A nanobody against the DUF3861 domain-containing protein of Desulfobaculum bizertense

The surface covered by this nanobody was largely helical, with loops at its margins. It combined leucine, phenylalanine and methionine side chains with several lysines and exposed backbone. All structures and binding outcomes described here were computed, and none was measured.

Target sequence: MKHTYRVALKELALSQKGAGRSLQFEFGSHDDVFAILERLSGNDALDEDTRAALIVGVKTLGSALLSNPKSPEMSQLLPHFKGLMMELKAVFTENP

Starting nanobody: EVQLVESGGGLVQAGGSLRLSCVASGIDIDDDVMAWYRQPPGNERDWVATIFMGFRYYADSVKGRFTVSRDNAKNTLYLQMNSLEPEDTATYYCWDSDSGIWGQGTLVTVSS

Predicted complex (target, then binder):
Amino acid sequence: MKHTYRVALKELALSQKGAGRSLQFEFGSHDDVFAILERLSGNDALDEDTRAALIVGVKTLGSALLSNPKSPEMSQLLPHFKGLMMELKAVFTENP
Amino acid sequence: EVQLVESGGGLVQAGGSLRLSCVASGIDIDDDVMAWYRQPPGNERDWVATIFMGFRYYADSVKGRFTVSRDNAKNTLYLQMNSLEPEDTATYYCWDSDSGIWGQGTLVTVSS
Repeated sequence: MKHTYRVALKELALSQKGAGRSLQFEFGSHDDVFAILERLSGNDALDEDTRAALIVGVKTLGSALLSNPKSPEMSQLLPHFKGLMMELKAVFTENP
Repeated sequence: EVQLVESGGGLVQAGGSLRLSCVASGIDIDDDVMAWYRQPPGNERDWVATIFMGFRYYADSVKGRFTVSRDNAKNTLYLQMNSLEPEDTATYYCWDSDSGIWGQGTLVTVSS
């Protein structure tokens, strides 16, 4: 089972110069990210925005790092990503 | 001493299925980034699939046909290969990130 997601980043207006910039990209994942967010919603240690940022952040990062993990560009990052995920598992007390 | 041993390869007709196994010893694979690679005859090793915790990723050429999984109780990584095509013919290797080691490989031949 796979999912395809579109991530949209839109700069919010703090001044007229910053308004309207945006970036979009797509990534695939085996994970149902929304089901994961729902499953983890009972963790009272984190607010909703922080939880979403962490989960979406590691799923997008994982998509980049775990597609061909021996590639020269990604191999140096892989141990750090593993360490981050192990710490997040401890924070959520379950796999994010 | 870490050892990875692949098995399950063989000769299969196009459209068929095979399930590969990679049994690990000397390490606990539960938390590792592990991957399947394949080396077609006369070519370089190509990435096939990666598993880590809840993550699973696949090369475009195998998406929807191959499924990677693991059984932590048996310390075993699997690759279920369905709808096999002649282009899937290769020696398949499992790889473990923490040890950096490869298995010896298992040959898959898909006849047309």

Residues are numbered sequentially along each chain, without an antibody numbering scheme. Mutations always refer to the binder, and each variant was built on and compared with the current lead, initially the starting design.

The first variant, R56I/Y57R in CDR2, was predicted to bind less well. Binder R56 had rested against target H30, while Y57 lay on target G62, S63 and L66 and hydrogen-bonded to the S63 backbone. The variant had no reliable pose, and the loss could not be assigned to either mutation.

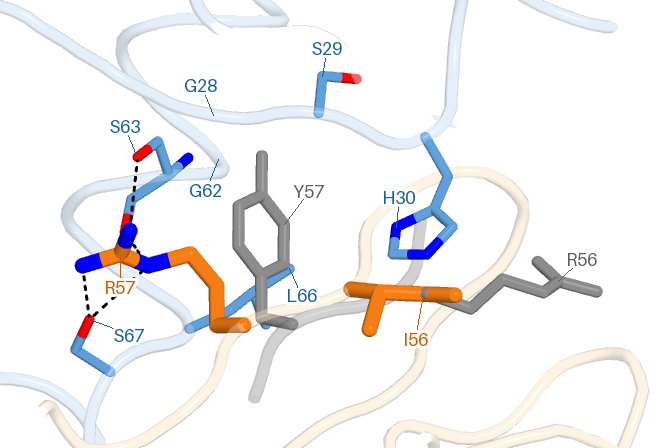
R56I/Y57R near target H30, G62, S63 and L66, with old side chains in gray, new ones in orange and target residues in blue. The close-ups each come from a single predicted structure, whose polar contacts are dashed; the text goes by what most predictions agree on, which may be fewer bonds.

R56I/Y57G was flagged for a large predicted loss of affinity. It too lacked a credible pose. Since both variants shared I56, glycine appeared less suitable than arginine at 57 in this setting, perhaps because it left no side chain to cover target L66.

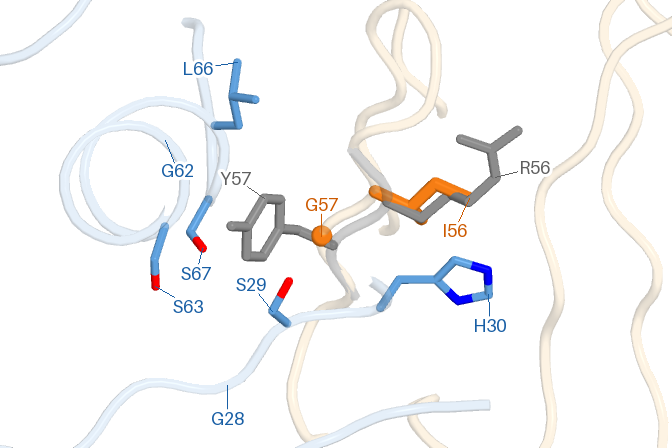
R56I/Y57G laid onto the earlier design's pose, near target H30, G62, S63 and L66.

F52H made predicted binding much weaker. In CDR2, F52 sat among target L66, F81, K82 and M85, a mostly nonpolar patch. Histidine kept a flat ring, but its polar nitrogens probably suited these neighbors poorly, and the complex could not be modelled with confidence.

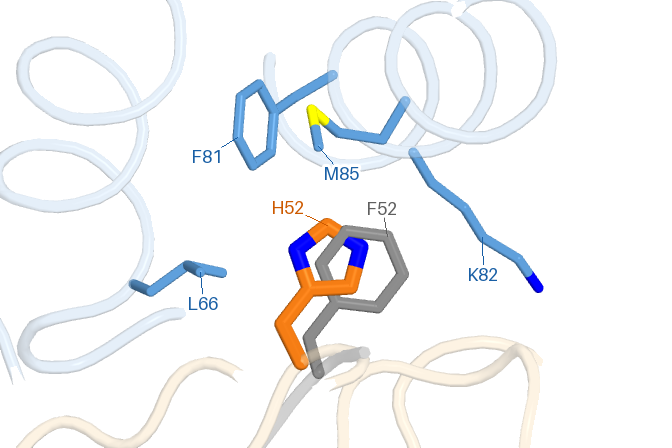
F52H laid onto the earlier design's pose, with target L66, F81, K82 and M85.

The V33T mutation in CDR1 severely compromised predicted affinity. Valine had touched target L66, P69 and L78, and no dependable pose emerged with threonine. The two are nearly the same shape, so the likely cost was a hydroxyl replacing a methyl group among hydrocarbons.

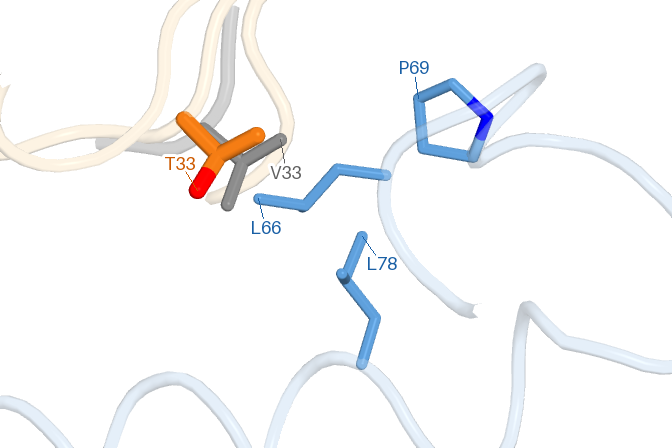
V33T laid onto the earlier design's pose, with target L66, P69 and L78.

For Y57K/G100A, the computed verdict was poorer binding. Lysine replaced the ring lying on the target helix with a flexible, charged chain, whereas G100 in CDR3 had made no stable contact. The pose became uncertain, leaving each mutation's share unknown.

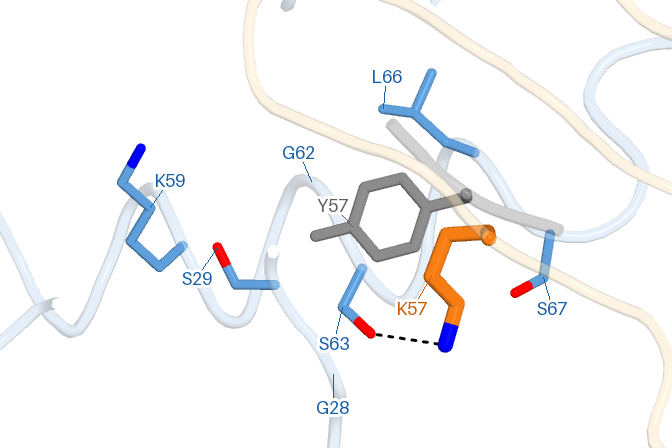
Y57K, from Y57K/G100A, near target G62, S63 and L66.

G54P carried a warning of reduced affinity in the model. This CDR2 glycine had only grazed target H30 and D31, so contacts explained little. Proline restricts the backbone and may have disturbed the loop, although there was no trustworthy pose in which to check.

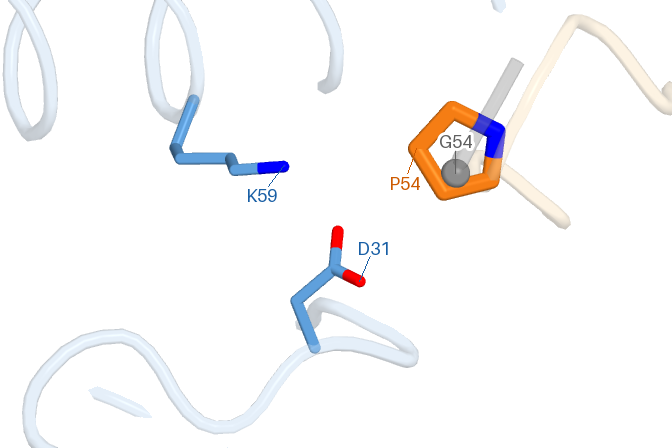
G54P near target D31 and K59.

G54M/Y57H left predicted binding about the same. Binder M54 merely brushed target D31. H57 still lay against target S63 and L66, but lost tyrosine's G62 contact and backbone hydrogen bond. Those interactions seemed dispensable, unless methionine compensated for them.

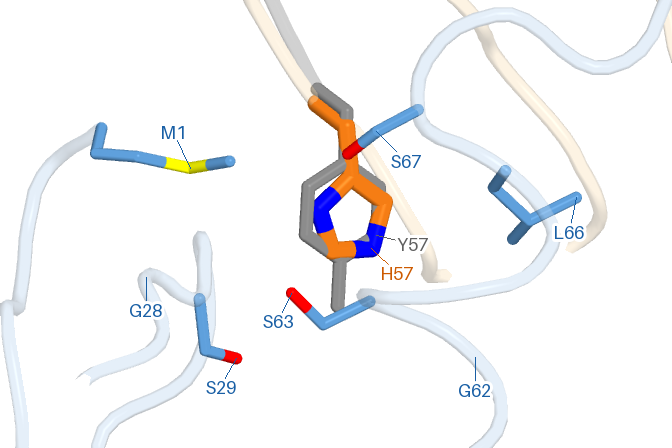
Y57H, from G54M/Y57H, near target G62, S63 and L66.

The G54S mutation raised predicted affinity. Where glycine had hardly reached the target, serine formed a hydrogen bond to target D31. A small hydroxyl is a good partner for a carboxylate, which plausibly explained the gain. This variant became the current lead.

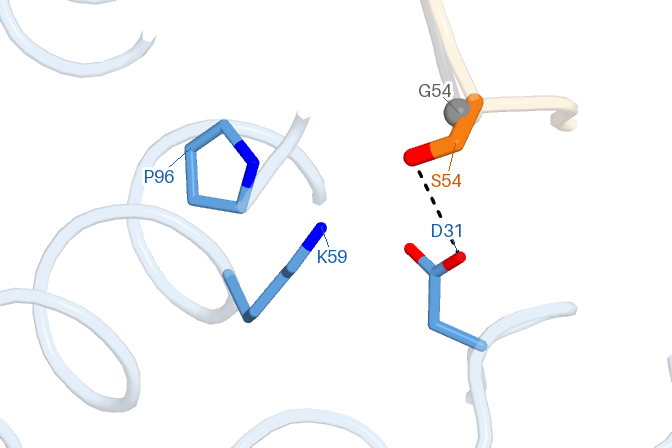
G54S near target D31, K59 and P96.

With F52L/R56N, modelled binding worsened sharply. The pair removed the aromatic ring from the patch around target F81 and shortened the side chain beside target H30. No convincing pose remained. Leucine may have filled the patch poorly, but its effect was not isolated.

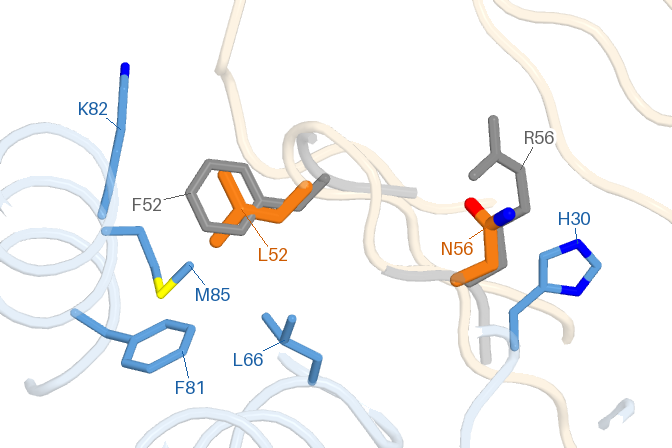
F52L/R56N near target H30, L66, F81, K82 and M85.

D31S/F55I registered as a probable loss of affinity in the calculations. In the lead, the binder's D31 in CDR1 touched target M86 and formed a salt bridge with K89; serine instead made a backbone hydrogen bond to target K82. Binder F55 in CDR2 had spanned target K59, G62, L66, F81 and M85, of which isoleucine reached only L66. Binder K63 also lost contact with target M1. Either mutation could have been costly.

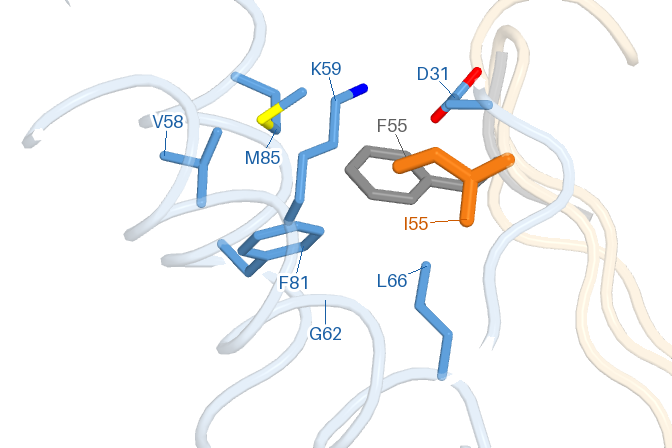
F55I, from D31S/F55I, with target K59, G62, L66, F81 and M85.

F52I was predicted to make binding far weaker. The contacts with target L66, F81, K82 and M85 gave way to an uncertain pose. Because isoleucine is also nonpolar, this single mutation suggested that phenylalanine's size and flat shape mattered as well.

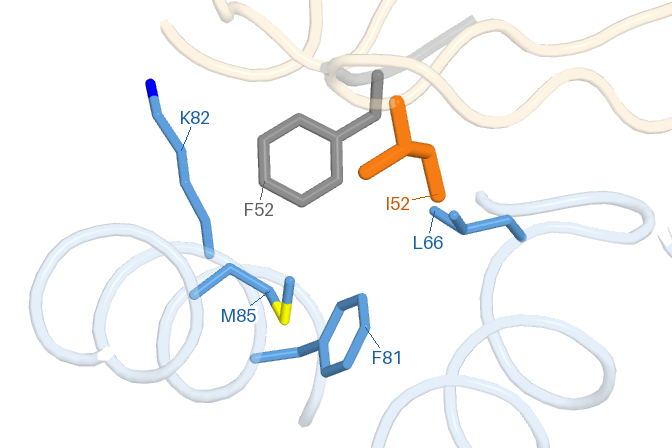
F52I laid onto the earlier design's pose, with target L66, F81, K82 and M85.

The Y57W/S97G pair cut deeply into expected affinity. Binder S97 in CDR3 had only skimmed target L78. Tryptophan may have been too bulky beside target G62 and S63, or glycine may have loosened CDR3; without a secure pose, these possibilities could not be separated.

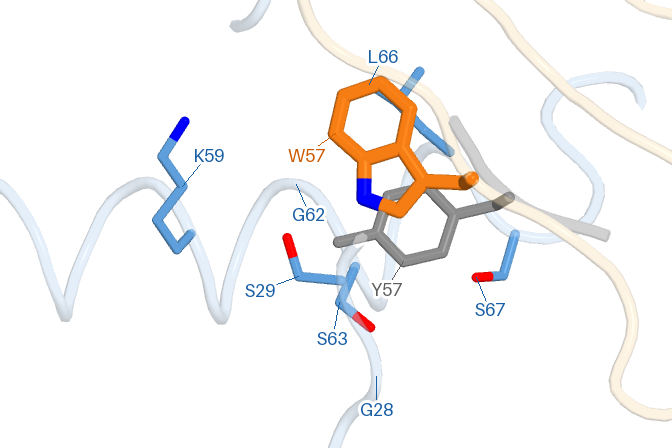
Y57W, from Y57W/S97G, near target G62, S63 and L66.

The prediction for S54G/Y57G was a decline in binding. Reverting position 54 traded the bond to target D31 for a backbone-to-backbone hydrogen bond with target H30, and binder G57 scarcely reached L66. The pose shifted: binder V33 left target L66 and P69, and framework Y37 lost its hydrogen bond to target N68. The changes thus extended well beyond CDR2.

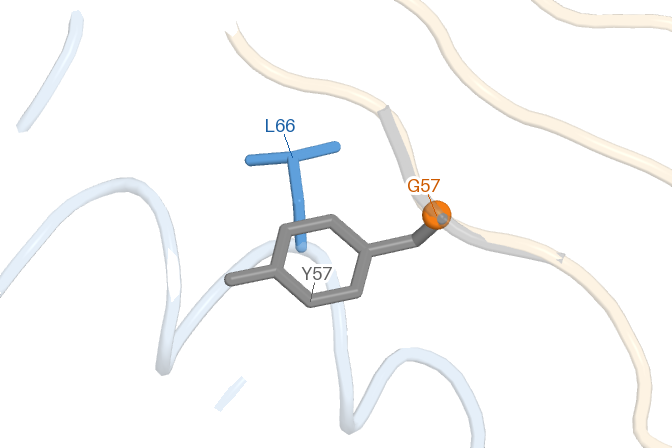
Y57G, from S54G/Y57G, beside target L66, with the old binder laid onto the new pose.

D31Y/F52D drew a flag for a steep fall in computed affinity. It removed the binder's salt bridge to target K89 and introduced a carboxylate at the position facing target L66, F81 and M85. Burying that charge would be expected to cost much, though no firm pose was available to show it.

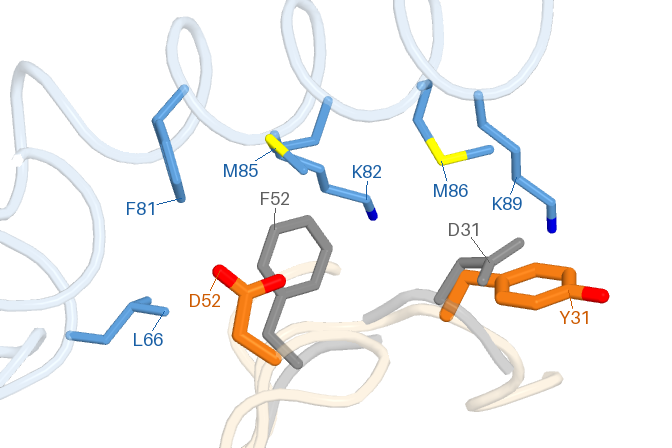
D31Y/F52D laid onto the earlier design's pose, near target L66, F81, K82, M85, M86 and K89.

D32N/V33I made modelled binding stronger. In CDR1, N32 replaced a salt bridge to target K82 with a hydrogen bond. I33 retained target L66 and L78 but not P69, and binder W95 in CDR3 gained contact with L78. The larger nonpolar side chain may have improved packing, although neither mutation was tested alone. Both were carried forward with S54 as the current lead.

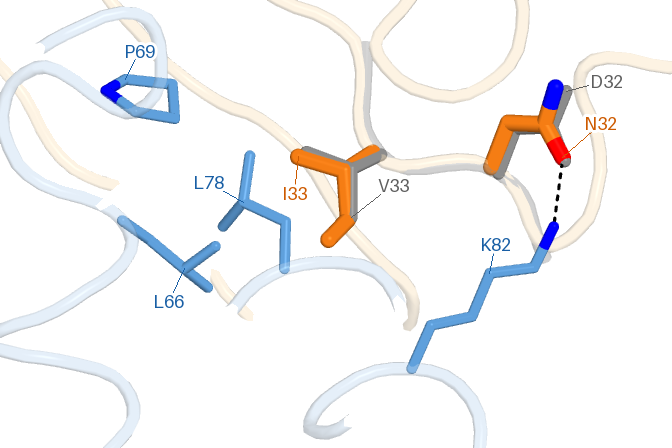
D32N/V33I with target L66, P69, L78 and K82.

The F52W/R56P mutations greatly reduced predicted affinity, and the model could not place the binder reliably. Tryptophan may have overfilled the site between target L66 and M85, while proline removed the arginine beside target H30 and constrained CDR2. Either could have accounted for the result.

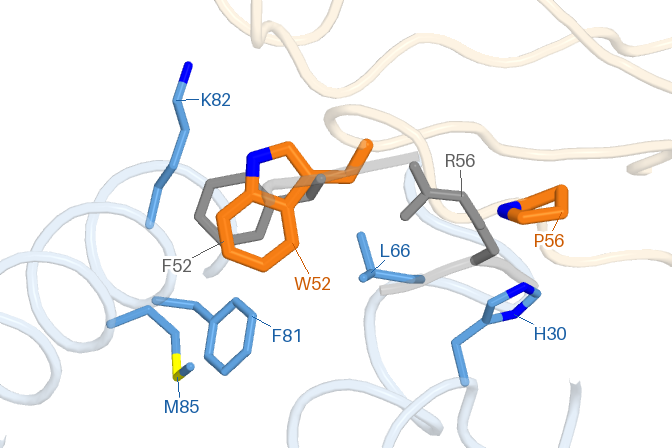
F52W/R56P near target H30, L66, F81, K82 and M85.

For Y57V/G100D, the computed verdict was much improved binding. Binder Y57 had by then been hydrogen-bonding to the backbones of target G28 and S63. Valine gave up both bonds and the packing on G62 and S63, settling against target L66 and S67. D100 formed a salt bridge with target K70, where glycine had offered no steady contact. The new charge pair was a plausible source of the gain, but valine may also have contributed. Both entered the current lead.

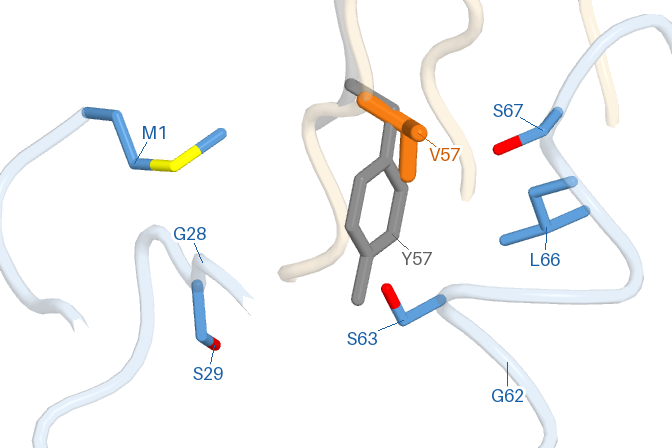
Y57V, from Y57V/G100D, near target G28, S63, L66 and S67.

N32G/F52I was flagged for a predicted drop in affinity. Binder G32 lost the hydrogen bond to target K82, and I52 kept target F81, K82 and M85 but missed L66. Binder M53 gained contacts with target K89 and N95, and binder Y58 with target H30. However, binder D31 left target M86, and S54 lost its hydrogen bonds to target D31 and K59. Isoleucine could therefore occupy the site in this background, apparently with a less complete fit.

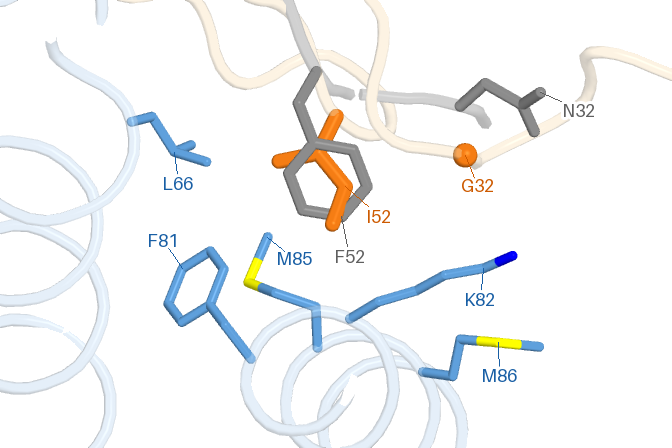
N32G/F52I with target L66, F81, K82, M85 and M86.

The best design overall carried D32N/V33I/G54S/Y57V/G100D. It had a confidently modelled interface and was predicted to bind far better than the starting nanobody.

Final nanobody: EVQLVESGGGLVQAGGSLRLSCVASGIDIDDNIMAWYRQPPGNERDWVATIFMSFRVYADSVKGRFTVSRDNAKNTLYLQMNSLEPEDTATYYCWDSDSDIWGQGTLVTVSS

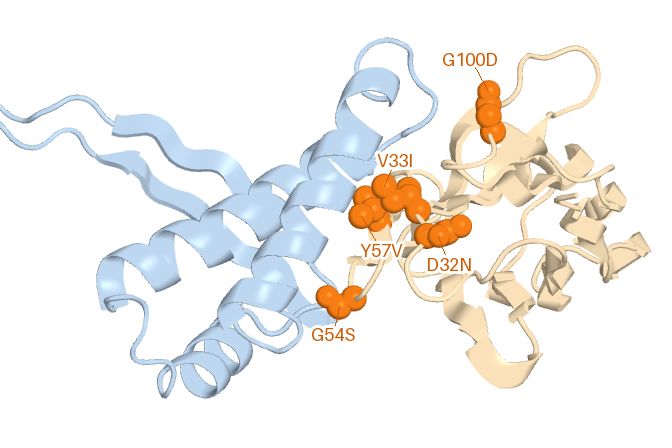
The whole final complex, with the target in pale blue, the binder in pale orange and side chains that differ from the start as orange spheres.

The predictions favored close nonpolar coverage of target L66, L78, F81 and M85. Phenylalanine at binder 52 was the clearest preference, since every variant replacing it fared worse. Position 33 favored a branched hydrocarbon, with isoleucine in the best design, and F55 supplied broad coverage, although it was never changed alone. Position 57 did not require an aromatic ring: valine served alongside D100, whereas variants with glycine, lysine, arginine or tryptophan there all lost ground, always with a second mutation.

Around this core, the predictions favored compact polar partners: binder S54 for target D31 and K59, N32 and D98 for target K82, and D100 for target K70. Binder Y37, W47, T50, W95 and W102 covered the target stretch from L66 to K70 but were never varied, and R56 was replaced only in pairs, all unfavorable. The changes the models most clearly argued against were polar side chains at 33 or 52, loss of the ring at 52, and proline at 54.